User: The target is a DUF6950 family protein from an unclassified Mesorhizobium.

Target sequence: MKAAPDLLDEYLSCEQTTAFSWSESDCILFMAGWVKRVNGVDFGAPWRGLYRSKDESKALLESLGGLVPLIVECLGPPRMGSRPVRGDVGVLQSDDWTFCMIFDGDFWAMRDHPIGVRTLRIGVDCVWSVGVSR

Starting binder sequence: QSARERFKDLLKEQGMDRKEFIRFLKKKLKIDNDDDDFTMRDRDADGDDELTIYNFDNVDFEKFDEIQYKFLYQLLLFLLYAQ

A model of the two together, with the target as the first chain:
Amino acid sequence: MKAAPDLLDEYLSCEQTTAFSWSESDCILFMAGWVKRVNGVDFGAPWRGLYRSKDESKALLESLGGLVPLIVECLGPPRMGSRPVRGDVGVLQSDDWTFCMIFDGDFWAMRDHPIGVRTLRIGVDCVWSVGVSR
Amino acid sequence: QSARERFKDLLKEQGMDRKEFIRFLKKKLKIDNDDDDFTMRDRDADGDDELTIYNFDNVDFEKFDEIQYKFLYQLLLFLLYAQ
Repeated sequence: MKAAPDLLDEYLSCEQTTAFSWSESDCILFMAGWVKRVNGVDFGAPWRGLYRSKDESKALLESLGGLVPLIVECLGPPRMGSRPVRGDVGVLQSDDWTFCMIFDGDFWAMRDHPIGVRTLRIGVDCVWSVGVSR
Repeated sequence: QSARERFKDLLKEQGMDRKEFIRFLKKKLKIDNDDDDFTMRDRDADGDDELTIYNFDNVDFEKFDEIQYKFLYQLLLFLLYAQ
């Protein structure tokens, strides 16, 4: 018998039917939406609705001082050396873009294209707790 | 059209052979060590459907089944367009 859904299950299920859309539901805002859902604070607010493409997103992020500093302002410094826990958020900065993910206890969940949520096992650069307990 | 054929057509459209595709993956996924691995699956999958790539320098594309080619195709699309 499956366990009852928790807040993260509900969030991810809702996101499974959500299409990729710049400035509304992209990789960064997928993660920001979870943080907002848990903490009520939206680190994506200065960002949301203000760009229409990858290039505009990159330029805007640079003007704000970068993604990681914005997350640190909201959540504090990232954890070092600890394994992620269900509900943690994680960032992998690779090439010219940043993967923004939510840990489900086993896999990292991220915004898929053209719609939905994809789950991966992959290394990440930084991990933060969002304040969700079991 | 089979998932294998769709994947091969997309690689050809991008001008990539298999070696170049592996190099592209390692760059995009930040695979720095030979023993790093990568797993991809659908959320809410009840079965065993997943793609795992071990040992990126020795991937045997002939051993992938249609489900794994579906994931390769989806992964390539994602890395090309969701960035």

Advisor: Every structure and binding outcome here is predicted by computation, not measured.

User: What do the binder replacements D37P, R41K and R43Y do together?

Advisor: They are predicted to boost binding, and this mutant becomes the baseline. Loop residue Y43 keeps the arginine's contacts with target L12, V117 and T119 and adds Q16. K41 retains the strand's backbone hydrogen bonds, while P37, like the aspartate, only grazes target R121. An aromatic ring may suit that partly nonpolar patch, but no replacement can take sole credit.

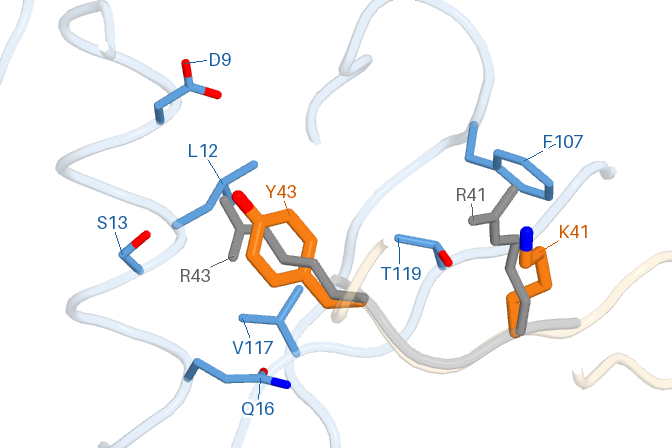
R43Y and R41K near target L12, Q16, F107, V117 and T119, with old side chains gray, new ones orange and target residues blue. Only one of the repeated predictions is pictured each time, with dashes for its possible hydrogen bonds; a bond that most other predictions lack is treated as absent in the text.

User: What about Q74F, in the third helix?

Advisor: It scores far below the baseline. Q74 hydrogen-bonds to target R118, and the mutant has no reliable bound arrangement. Phenylalanine cannot supply that bond, a likely reason.

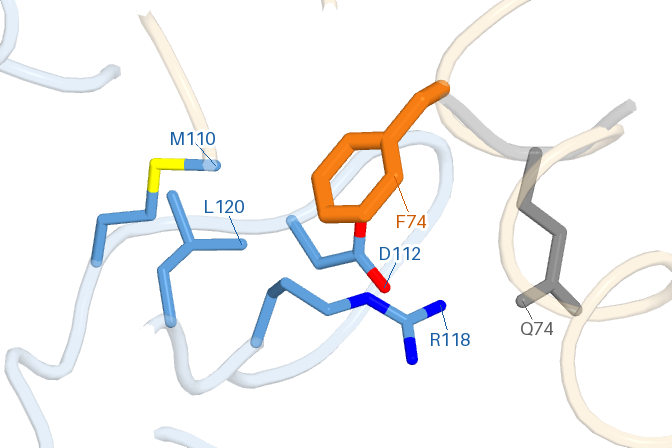
Q74F overlaid on the baseline's pose, near target M110, D112, R118 and L120.

User: How do Y43F and D44S fare?

Advisor: The predicted effect is negative. F43 touches the same target residues as tyrosine, and neighboring loop position 44 makes no lasting contact either way. Elsewhere, binder K28 trades its salt bridge with target D96 for contact with W97. That loss or the missing hydroxyl could matter.

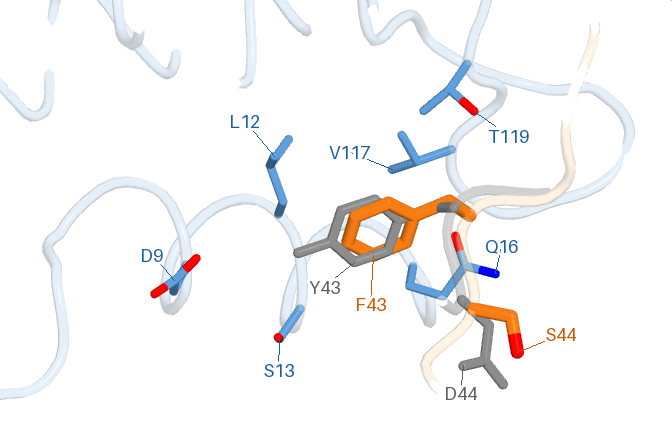
Y43F and D44S near target L12, Q16, V117 and T119.

User: And K30L with M40D?

Advisor: This is a far poorer predicted binder, with no dependable placement on the target. In the baseline, loop residue K30 forms a salt bridge with target D125 and a hydrogen bond to the Q93 backbone, while strand residue M40 rests against target R118 and L120. Leucine cannot make those polar links, and aspartate puts a charge beside nonpolar L120, so either could be responsible.

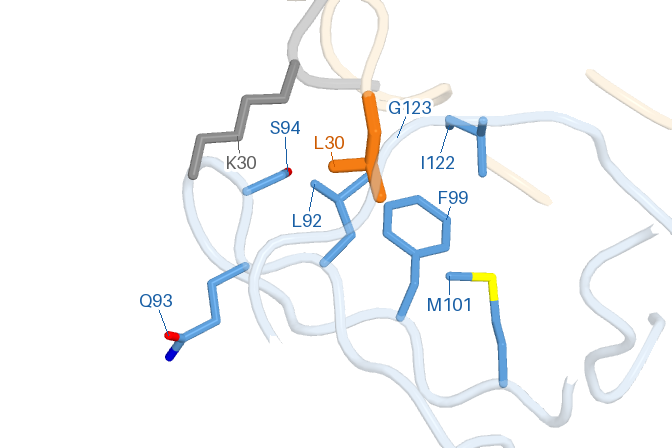
K30L overlaid on the baseline's pose, near target L92, Q93 and S94.

User: What happens with L77E?

Advisor: It comes out ahead in the prediction and is the new baseline. L77, in the third helix, has no consistent target contact, whereas glutamate lies against target H113 and hydrogen-bonds to it. Giving that histidine a polar partner probably explains the gain.

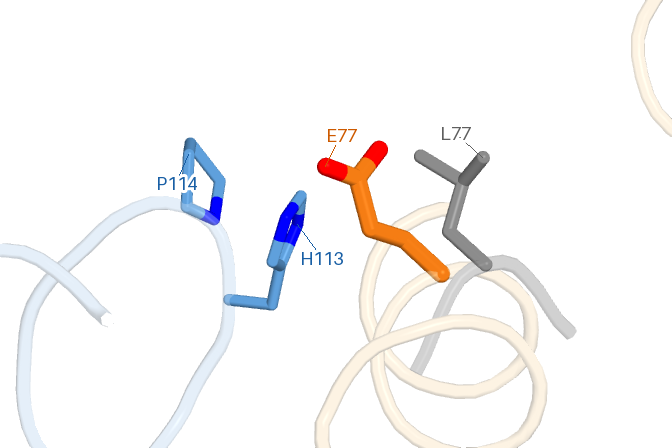
L77E near target H113 and P114.

User: How about M40V and K41R, on the strand?

Advisor: The pair is predicted to diminish binding. V40 still meets target R118 and L120, and R41 keeps the lysine's contact with target F107 and its backbone bonds. The shorter valine may fill the space less well, but the contacts show no clear cause.

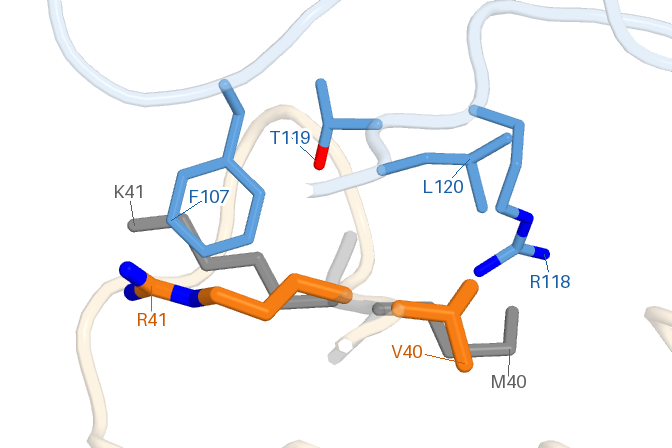
K41R and M40V near target F107, R118, T119 and L120.

User: What do L29M, T39Y and D46R give?

Advisor: They come out far behind in the prediction. In the second helix, M29 keeps the leucine's contacts with target F99 and I122 but loses L120. Y39 preserves the threonine's contacts with target F107 and R121, and position 46 stays off the interface. A poorer nonpolar fit at 29 is possible, though the replacements cannot be separated.

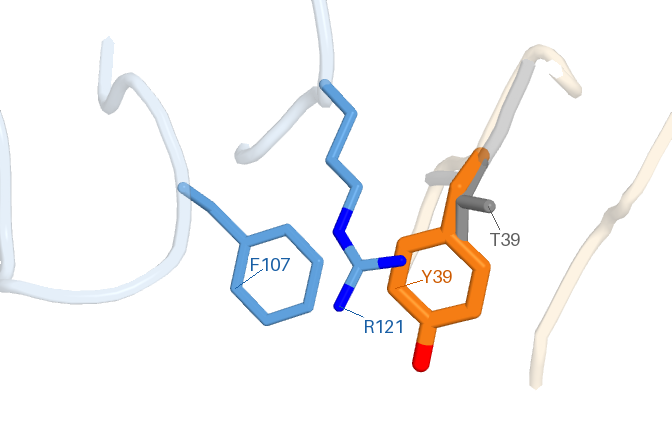
T39Y near target F107 and R121.

User: What about D42E?

Advisor: The predicted effect is strongly negative. Strand residue D42 forms a salt bridge with target R118, but glutamate only brushes R118 and T119. Binder L29 also loses contact with target I122. The charge is unchanged, so the extra methylene apparently puts the carboxylate out of position.

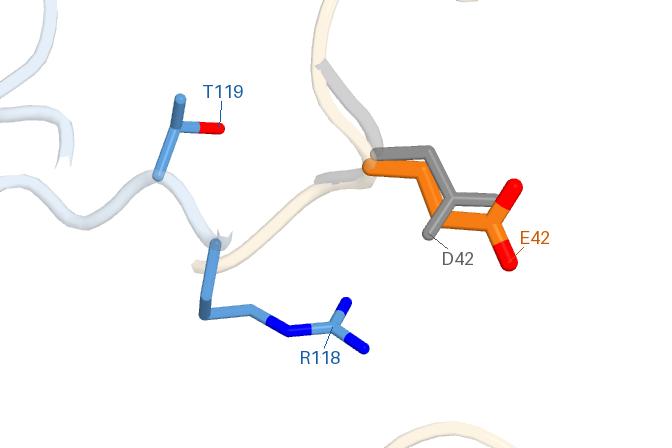
D42E near target R118 and T119.

User: And L29V, D42L and Q83R?

Advisor: This mutant scores far below the baseline, and no convincing complex emerges. Valine shortens the side chain lying against target F99, L120 and I122, and leucine removes the charge that pairs with target R118. Arginine replaces the terminal glutamine that touches target W97 and F99. Losing the salt bridge is a plausible cause, given D42E, but any of them may contribute.

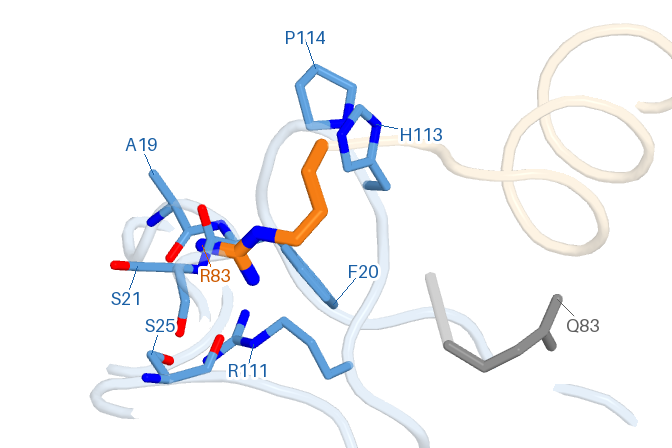
Q83R overlaid on the baseline's pose, near target F20, R111 and H113.

User: How do M40Q, K41L and Y43Q do?

Advisor: They are predicted to diminish binding sharply, leaving the binder's position uncertain. The glutamines replace a methionine against target L120 and an aromatic ring against target L12 and V117, while leucine removes the charge beside target F107. Reduced nonpolar packing at 40 and 43 may be part of the cost.

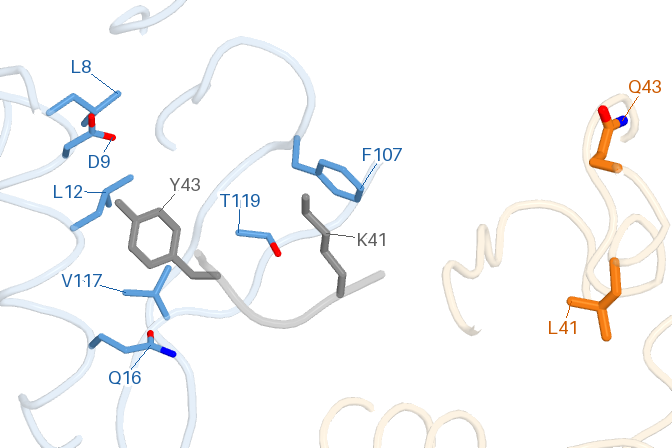
Y43Q and K41L overlaid on the baseline's pose, near target L12, Q16, F107 and T119.

User: What is the effect of K27H, K30W and D46Q?

Advisor: The result is a much poorer predicted binder. K27, in the second helix, has a salt bridge with target D95, which histidine hardly reaches. W30 still lies along target L92, Q93 and S94 but lacks the lysine's hydrogen bond and D125 salt bridge. Position 46 remains uninvolved. This acidic region seems to prefer positive charge to aromatic bulk.

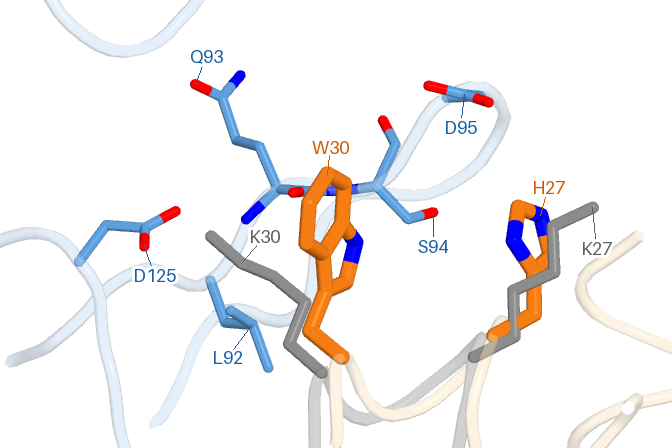
K30W and K27H near target L92, Q93, S94, D95 and D125.

User: And K41Y alone?

Advisor: It falls far behind in the prediction. Tyrosine keeps the lysine's contact with target F107 and the backbone bonds to R118 and T119, but binder T39 loses its own contact with F107. The ring may crowd that spot, although the contacts hardly explain so large a drop.

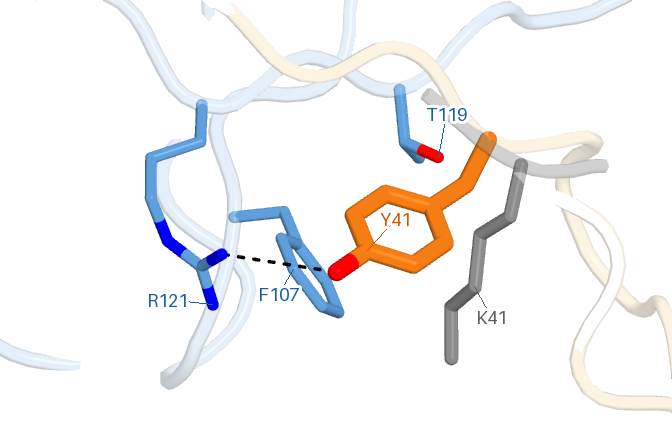
K41Y near target F107, T119 and R121.

User: What about K30Y with F38Y?

Advisor: The predicted effect is severely negative, with no trustworthy bound structure. Tyrosine at 30 gives up the charge that pairs with target D125. At strand position 38, it adds a hydroxyl to a ring nestled against target L120 and I122. Either could be unfavorable.

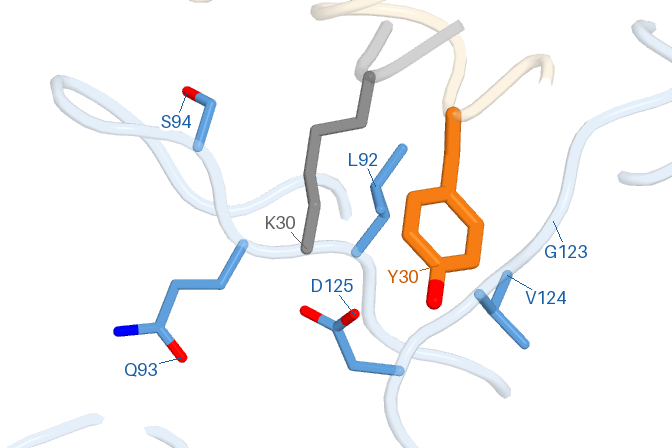
K30Y near target L92, Q93, S94 and D125.

User: How do L29D and Q74Y compare with the baseline?

Advisor: They score far below it, and the binder finds no clear placement. Aspartate brings a charge to the leucine's nonpolar site at target F99, L120 and I122. Tyrosine displaces the glutamine that bonds to target R118, echoing Q74F. Both may contribute.

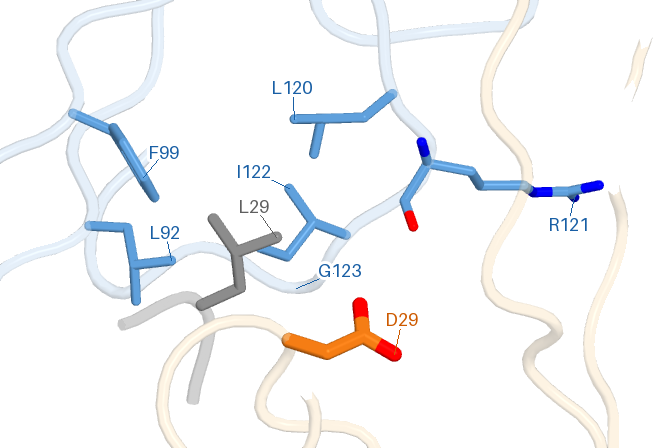
L29D near target F99, L120 and I122.

User: What does F78S do?

Advisor: It is predicted to diminish binding. From the third helix, F78 contacts target F99, M110, D112, R118 and L120. Serine offers only a hydrogen bond to D112, which apparently cannot make up for the ring's broad packing.

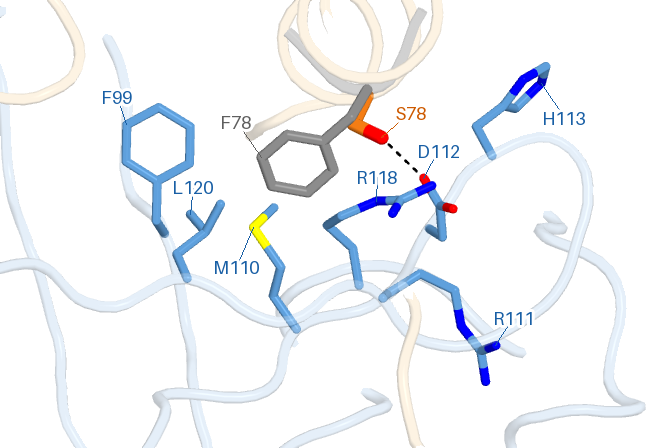
F78S near target F99, M110, D112, R118 and L120.

User: And D44G with Y81M?

Advisor: This is a better predicted binder and becomes the baseline. Near the end of the third helix, M81 keeps the tyrosine's contact with target H113 and also reaches W97, while binder L79 gains contact with target F99. Position 44 stays clear of the target. Flexible methionine may fit the aromatic surface better, though glycine could help by easing the loop's turn.

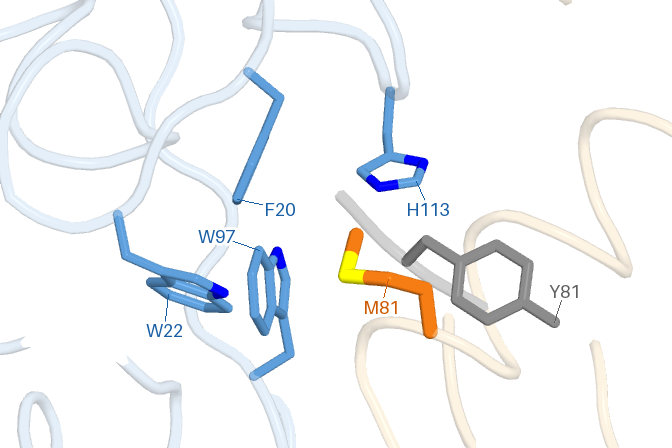
Y81M near target F20, W22, W97 and H113.

User: What happens with A3Y, Q74F and A82L?

Advisor: They come out well behind in the prediction, by a large margin. Position 3, in the first helix, is off the interface before and after. L82 keeps the alanine's contacts with target K54 and W97 and adds F99. However, F74 loses the hydrogen bond to target R118, and binder D42 loses its salt bridge to that arginine. Q74F is the likeliest cause, given its effect alone.

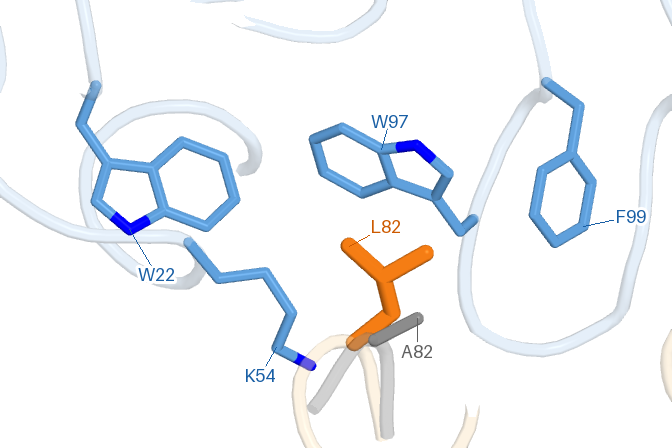
A82L near target W22, K54, W97 and F99.

User: How about T39I, M40V and K41R?

Advisor: They score far below the baseline. All keep their target partners, including the backbone bonds to R121 and T119. Elsewhere, binder L29 loses target I122, binder F78 loses target W97, and binder D42 approaches the like-charged target D112. These shifts suggest a less comfortable fit. M40V with K41R already scored lower on an earlier baseline, so T39I's share is unclear.

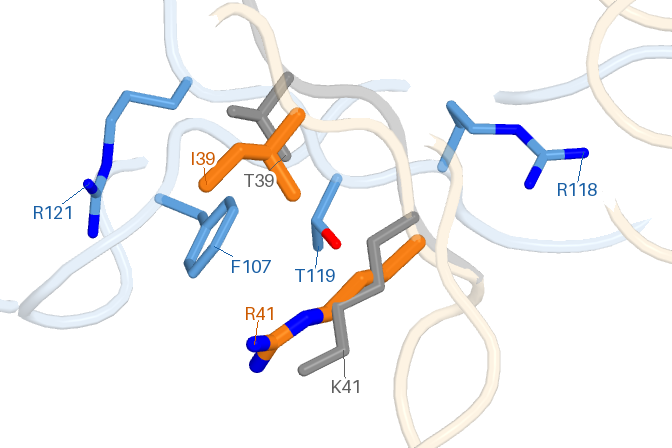
T39I and K41R near target F107, R118, T119 and R121.

User: Which design is best overall, and what does this target want?

Advisor: The best carries D37P, R41K, R43Y, D44G, L77E and Y81M. It is a far better predicted binder than the start, with a confidently modelled interface.

Its sequence: QSARERFKDLLKEQGMDRKEFIRFLKKKLKIDNDDDPFTMKDYGADGDDELTIYNFDNVDFEKFDEIQYKFLYQLLEFLLMAQ

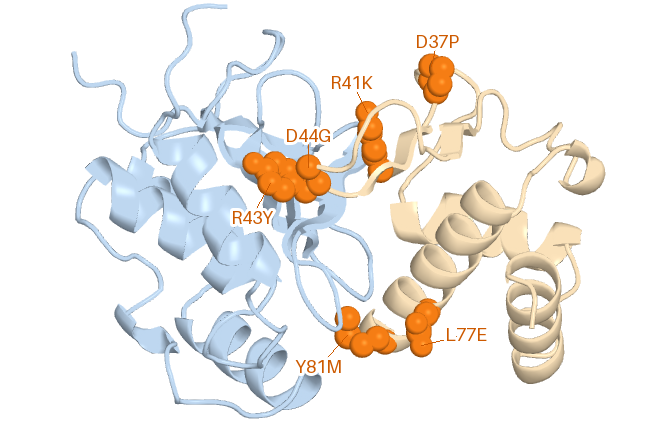
The whole final complex, with the target pale blue, the binder pale orange and side chains that differ from the start as orange spheres.

The predictions favor a binder strand whose backbone pairs with target T119 and R121 through T39 and K41. Around it, they favor nonpolar L29, F38 and M40 against the target's F99, L120 and I122 patch, and Y43 against target L12, Q16 and V117. In the third helix, they favor a large ring at 78 and probably methionine at 81, facing target W97 and H113. Glutamate at 77 is also favored, although its bond to H113 does not persist in the final model.

The preferred polar partners are specific: aspartate at 42 and glutamine at 74 for target R118, and lysines at 28 and 30 for target D96 and D125. The predictions argue against lengthening D42, placing aromatics at 41 or 74, and shrinking F78. Less certainly, because those replacements come in groups, they also disfavor removing the charge at 30 or putting polar side chains at 29 or 40.